Client: The target is a polymer-forming cytoskeletal protein from Gemmatimonadota: MAIFSNTPREPEANQMRRRTDHTSLSIIAKDLTVTGDLETEGVVKIEGKVKGVIRAKTQALIAPGALVQGDVHTAEAVVGGRVEGNIHATDRVEVQATAEVQGDVFTRRVVVLEGGSVNGSIKMESARDPKAVPKPEPKPVPELGPKG

The starting nanobody, numbered sequentially along its chain, is: EVQLVESGGGLVQPGGSLRLSCAASGVTSSSNLMGWFRQAPGKGREFVATHLRLGTDGRTNYADSVKGRFTISRDNAGNSVYLQMNSLRAEDTAVYYCLFVGLPGRDNPDWPNYWGQGTQVTVSS

Structure prediction before any mutation:
Amino acid sequence: MAIFSNTPREPEANQMRRRTDHTSLSIIAKDLTVTGDLETEGVVKIEGKVKGVIRAKTQALIAPGALVQGDVHTAEAVVGGRVEGNIHATDRVEVQATAEVQGDVFTRRVVVLEGGSVNGSIKMESARDPKAVPKPEPKPVPELGPKG
Amino acid sequence: EVQLVESGGGLVQPGGSLRLSCAASGVTSSSNLMGWFRQAPGKGREFVATHLRLGTDGRTNYADSVKGRFTISRDNAGNSVYLQMNSLRAEDTAVYYCLFVGLPGRDNPDWPNYWGQGTQVTVSS
């Protein structure tokens, strides 16, 4: 069910999105609840509640206090609030201390800061470093505390 | 609190270049998103480019309309972000706003947004 991409100032298709007086960083404000899917070619920041799928081509920022009930698809996700659904981030996911993820995380890199939680599986790309050149840069941990 | 000062706007002919700068002061976290958005007369504010820094990693992203002509970069030591704008066109005329979104991790449960006051870019022959 494709809904409109982010706050369309394009008009006519969906007038509701543009909160408008705001910014083109798509911010779902703290007192807003959206039921439906969100799609943007840029960044979305969720401060309120979304019941539906989020597709943000570059970054999805799920702020503390926010609730997403549905899946998130993005390149990078930074989670400080609650996600009830799966997160698919092609590049990386950071779960910060205030965050709770109830669902699976699919990504190439993940960081879970102390205090954050993921109640589900974390599935990382099997090509953890394609070069396998073991030049181990020292190291850090191979897997669970990626660098970044 | 974070304060943002933008500079570098001005009047330029089509095909010309400008470099915008945005200096952030008061930054207390090493993770943050900075970027540029623009608002042309009579239109809403639209995404131009972002640089998301998480720890020491940074990634850049661009709107399709500016990809290949604009480059965002960041001075890690000073929390400044820059937008090099080449091959400027009339449709790039807009007020350009710097954005900062703090991502403090465990130290602060809020992720604040701050916007600069904007700097005008006018591309006119």

Consultant: All structures here are computed, as is every verdict on whether a change strengthens, weakens or preserves binding; nothing is measured.

Client: The binder's S31, in CDR1, has no steady target contact. Is predicted binding lower or higher after S31->N?

Consultant: Lower. N31 only grazes the target's E94 and Q96, while the binder's R59 loses its packing and salt bridge with the target's D91. That may be a poor trade.

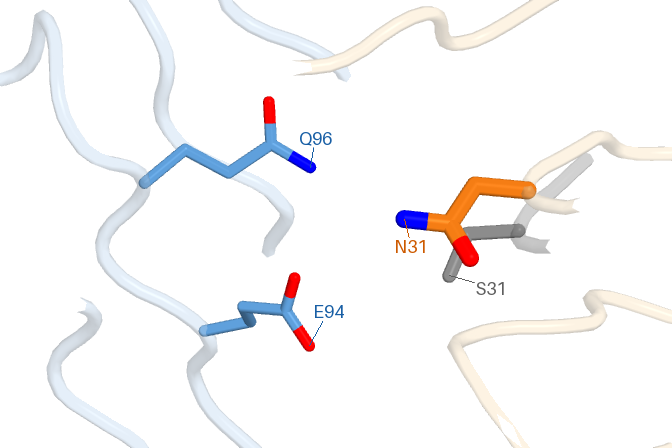
S31->N near the target's E94 and Q96, with the old side chain gray, the new one orange and target residues blue. Dashes in these pictures mark polar contacts in a single prediction; the text follows the consensus of the predictions, so the two can differ.

Client: The binder's L54, in CDR2, rests against the target's V78, R92 and E94. Would L54->A help or hurt the modelled interaction?

Consultant: Hurt, badly, and no reliable pose emerges. Alanine is probably too short to cover the valine and the hydrocarbon stretches of the two charged side chains.

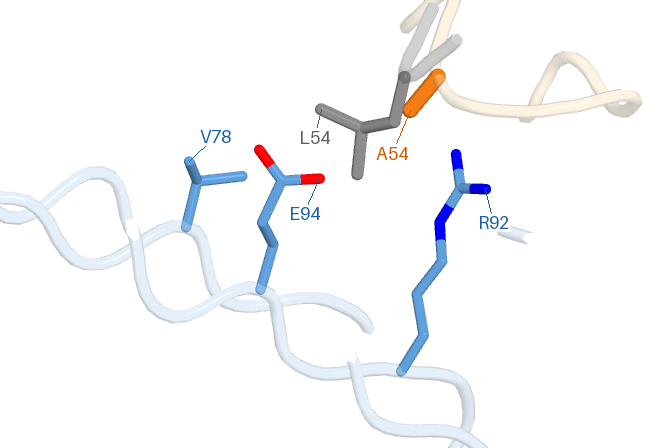
L54->A laid onto the baseline pose, with the target's V78, R92 and E94.

Client: In CDR2, T50 brushes the target's V43 and Q59, and G58 has no steady contact. Is T50->P/G58->I a predicted gain in affinity?

Consultant: No, predicted affinity falls sharply, and the binder's placement is uncertain. Introducing proline and removing glycine both restrict the backbone, so either could distort CDR2.

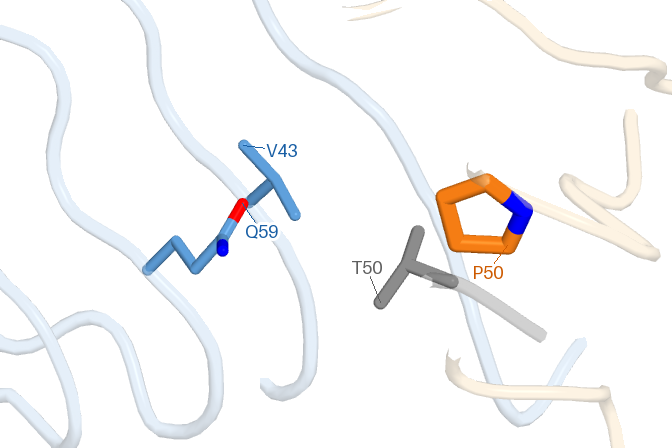
T50->P with the target's V43 and Q59.

Client: CDR1's L33 sits against the target's V43. Would the L33->F variant be expected to lose grip?

Consultant: Yes, its predicted grip loosens greatly, with no dependable pose. Both residues are hydrophobic, which suggests that the ring is the wrong size or shape here.

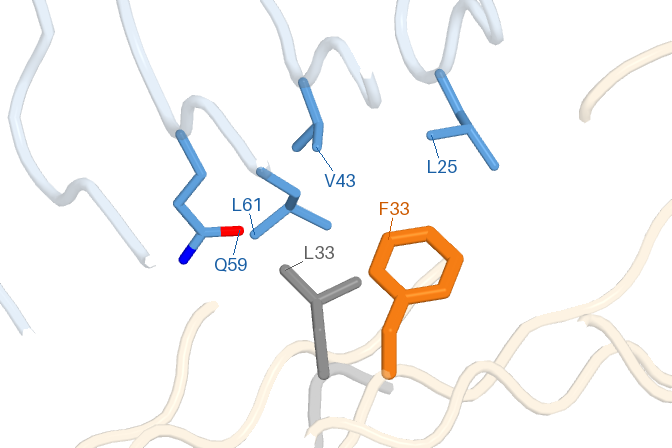
L33->F with the target's L25, V43, Q59 and L61.

Client: The binder's L52 lies against the target's Q59 and E76, G58 has no steady partner, and CDR3's D110 skims the target's P64. Is computed binding lower or higher after L52->T/G58->T/D110->K?

Consultant: Lower, with no trustworthy pose. Shortening the leucine may cost packing, but the lost glycine or reversed charge could also be responsible.

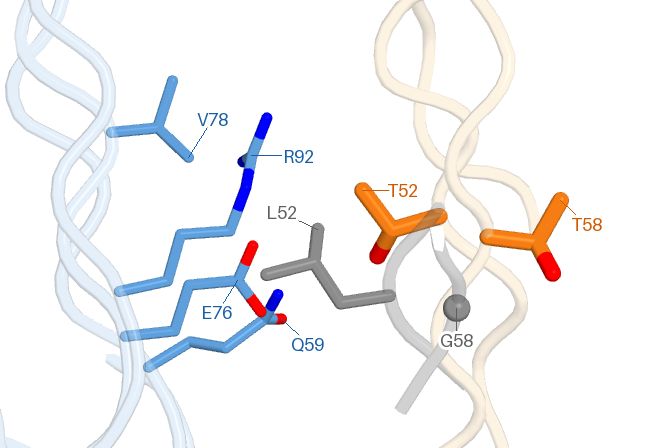
L52->T/G58->T with the target's Q59, E76, V78 and R92.

Client: L99, in CDR3, meets the target's L25. Would L99->G help or hurt in the model?

Consultant: Hurt, severely, leaving the pose unresolved. Glycine removes the side chain behind that hydrophobic contact and may also loosen the base of the loop.

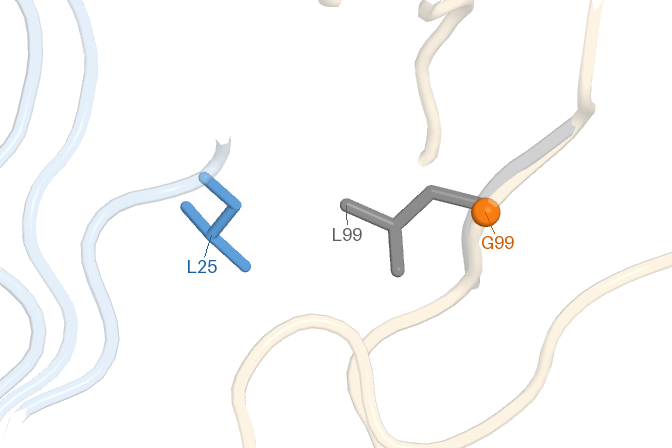
L99->G laid onto the baseline pose, with the target's L25.

Client: CDR2's R59 forms salt bridges with the target's E76 and D91, though it lies near the target's positive R109. CDR3's R106 pairs with the target's E114. Does R59->H/R106->L improve predicted affinity?

Consultant: No, it reduces it. The pose shifts, with H59 hydrogen bonding to the target's R92 and L106 resting on the target's A97 and T98. These contacts probably don't repay the lost salt bridges, though neither change is isolated.

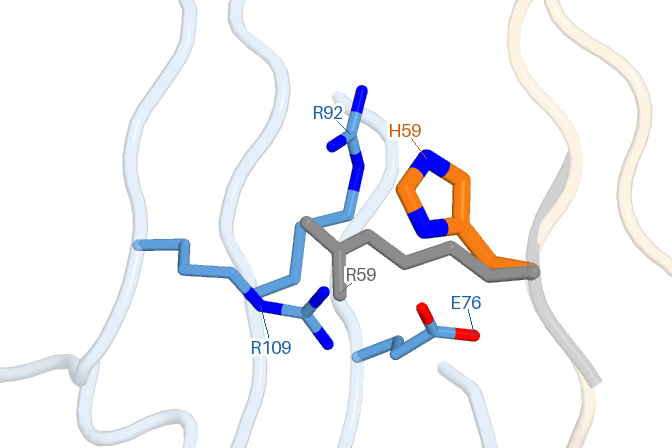
R59->H with the target's E76, R92 and R109, the baseline binder laid onto the variant's pose.

Client: The binder's L54 covers the target's V78, R92 and E94, L99 meets the target's L25, and G58 has no steady contact. Would L54->W/G58->W/L99->W lose grip in the prediction?

Consultant: Yes, the modelled grip loosens. In a shifted pose, W54 lies on the target's E76 and R92, W99 moves to the target's V43, and W58 finds no steady partner. The added bulk seems to displace the binder.

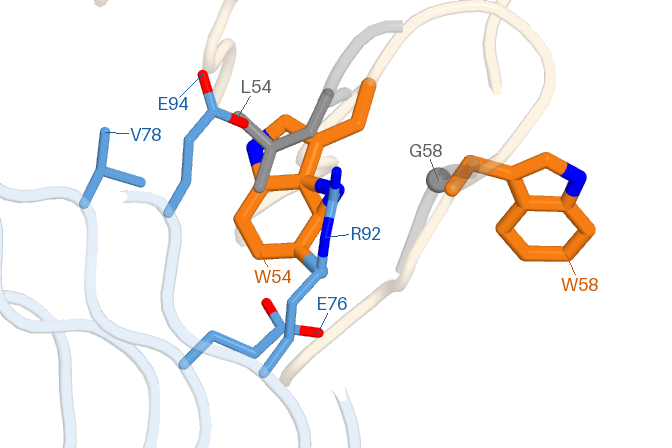
L54->W/G58->W with the target's E76, V78, R92 and E94.

Client: CDR3's L103 touches the target's V78, and its backbone hydrogen bonds to the target's Q96. Taking it with the uninvolved G58, is predicted binding lower or higher after G58->Q/L103->Y?

Consultant: Much lower, and no pose is convincing. Tyrosine may crowd the leucine's site, but replacing the glycine could matter too.

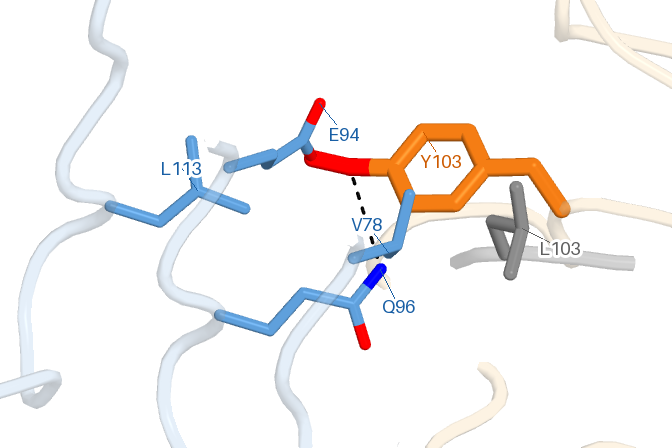
L103->Y with the target's V78, E94, Q96 and L113.

Client: Back to the binder's L54, on the target's V78, R92 and E94, its contact-free G58, and its L99, on the target's L25. Would L54->K/G58->Y/L99->F help or hurt?

Consultant: It is predicted to hurt a great deal, without a settled pose. Lysine would bring positive charge beside the target's R92, although the aromatic changes may share the blame. Smaller, bulkier and charged replacements for L54 have all accompanied losses, suggesting a close fit for leucine.

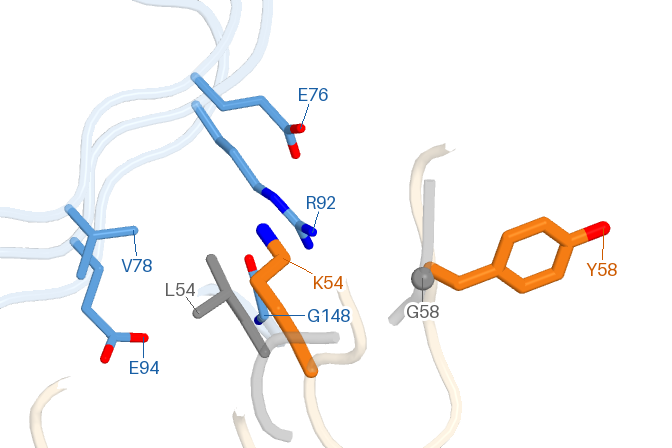
L54->K/G58->Y laid onto the baseline pose, with the target's E76, V78, R92, E94 and G148.

Client: CDR2's L52 rests on the target's Q59 and E76. Is L52->N alone a predicted gain in affinity?

Consultant: No, computed affinity drops steeply, and the pose is unreliable. Together with the threonine variant, this suggests the position needs nonpolar packing despite its polar neighbors.

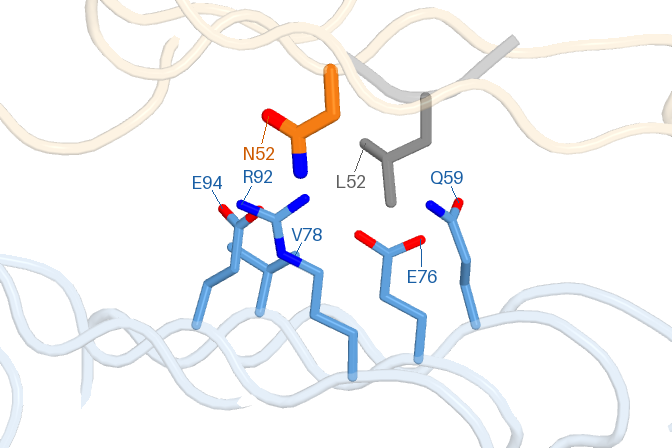
L52->N with the target's Q59, E76, V78, R92 and E94.

Client: In CDR3, G105 grazes the target's Q96, A97 and L113. W111 nestles among the target's L61 to P64 and V78 to G80, hydrogen bonding to Q96 and, through its backbone, K45. The binder's N113 also hydrogen bonds to that lysine. Would G105->W/W111->Q/N113->Y lose grip?

Consultant: Yes, the expected grip is far weaker, with no credible pose. Glutamine cannot match tryptophan's broad hydrophobic surface, which is the likeliest cause, though the other changes may contribute.

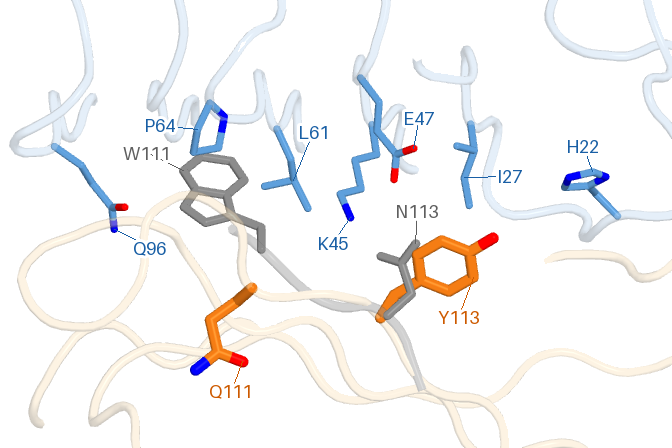
W111->Q/N113->Y laid onto the baseline pose, with the target's H22, I27, K45, E47, L61, P64 and Q96.

Client: CDR2's D57 forms salt bridges with the target's R92 and R109, while the binder's D110 skims the target's P64. Is modelled binding lower or higher after D57->N/D110->F?

Consultant: Lower. The pose moves, N57 only brushes the target's R92, and F110 has no steady contact. Losing the negative charge between two arginines is a plausible cause, but it isn't tested alone.

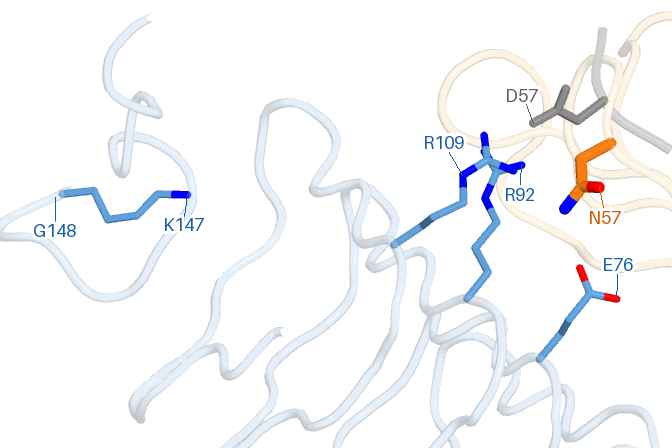
D57->N with the target's E76, R92, R109, K147 and G148.

Client: The binder's S31 has no steady contact, G105 grazes the target's Q96, A97 and L113, and the binder's N113 hydrogen bonds to the target's K45. Would S31->N/G105->V/N113->D help or hurt?

Consultant: Help, according to the prediction, so this becomes the baseline. N31 hydrogen bonds to the target's E94, and V105 packs against the target's Q96 and L113. D113 forms a salt bridge with the target's K45, despite the nearby negative E47. The binder does lose V101's contact with that lysine and W111's hydrogen bond to the target's Q96. Since S31->N alone is unfavorable, the gain probably comes from the CDR3 changes or the combination.

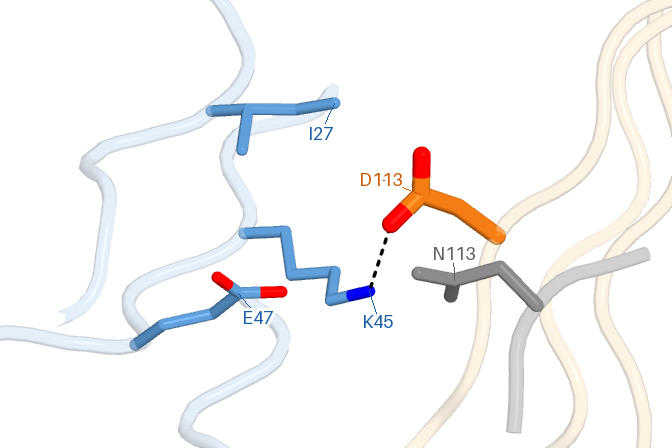
N113->D with the target's I27, K45 and E47.

Client: In this baseline, CDR2's R53 has no steady contact, and CDR3's R106 holds the target's E114 by packing, a hydrogen bond and a salt bridge. Is R53->L/R106->G a predicted gain in affinity?

Consultant: Yes, predicted affinity improves, and both changes join the baseline. L53 has no steady contact either, and G106 just reaches the target's T98. The backbones of the binder's L52 and D57 gain hydrogen bonds to the target's R92, while N31 and L33 lose the target's E94 and V43. CDR2 may sit better, but the contacts don't clearly explain the gain.

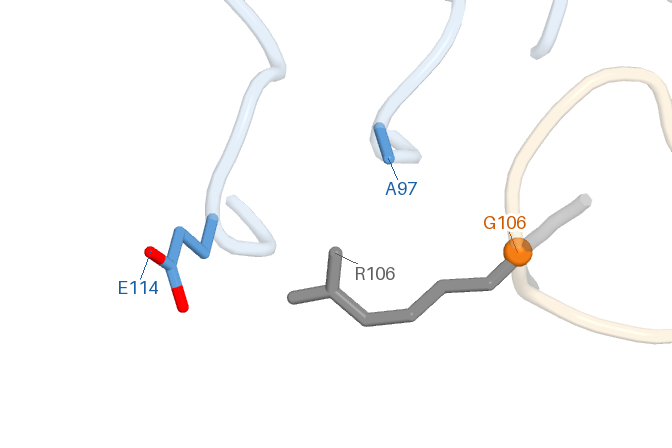
R106->G with the target's A97 and E114.

Client: CDR3's G102 has no steady target contact. Would the G102->D variant be expected to lose grip?

Consultant: No, its predicted grip tightens, and the change is kept. D102 has no steady contact itself, but the binder's N31 and L33 regain the target's E94 and V43, while its P109 leaves the target's P64. The effect is presumably indirect, perhaps through loop shape.

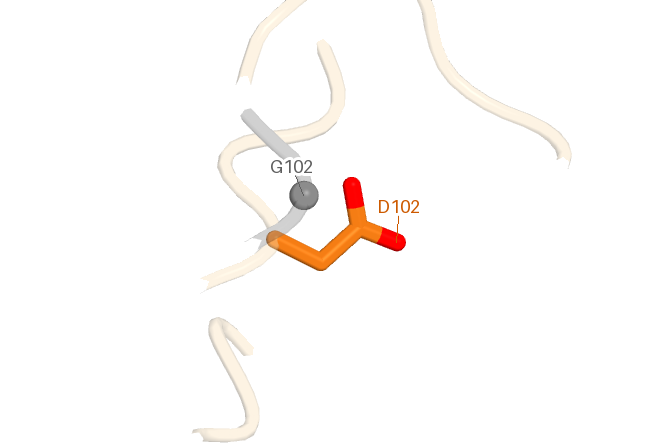
G102->D, with no target residue close enough to draw.

Client: Which design comes out best overall?

Consultant: The one carrying S31->N/R53->L/G102->D/G105->V/R106->G/N113->D. It has a confidently modelled interface and is predicted to bind far better than the starting design: EVQLVESGGGLVQPGGSLRLSCAASGVTSSNNLMGWFRQAPGKGREFVATHLLLGTDGRTNYADSVKGRFTISRDNAGNSVYLQMNSLRAEDTAVYYCLFVDLPVGDNPDWPDYWGQGTQVTVSS

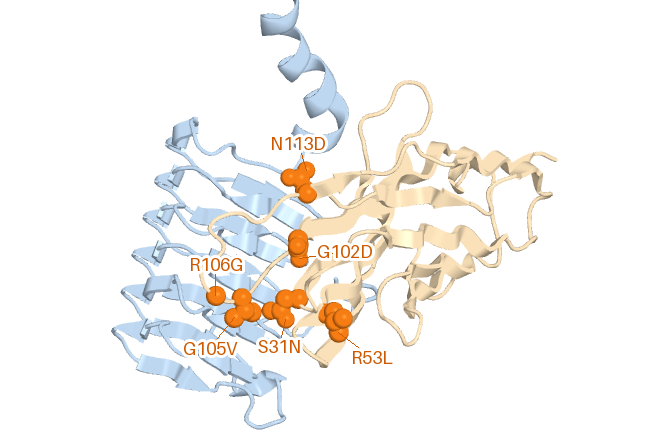
The whole final complex, target pale blue and binder pale orange, with side chains that differ from the start as orange spheres.

Client: So what does this target want from a binder?

Consultant: The predictions favor closely fitted hydrophobic side chains combined with matched charges. The binder's W111 covers the target's patch around L61, P64 and V78, with L103 alongside and V105 on the target's L113. Single changes support leucine at binder positions 33, 52, 54 and 99, although L99 is not among the final design's clear contacts.

The favored charges are the binder's D57 facing the target's R92 and R109, R59 facing the target's D91, and D113 facing the target's K45, all on evidence from combined changes. The binder's R106 salt bridge appears dispensable, and positions without direct contact, such as 102, can still matter.

The predictions argue against shrinking those leucines, swapping them for aromatic or polar residues, replacing W111, or neutralizing the charges at binder positions 57 and 59. Every variant replacing the binder's G58 also fares worse, though always alongside other changes, so keeping that glycine is the cautious choice.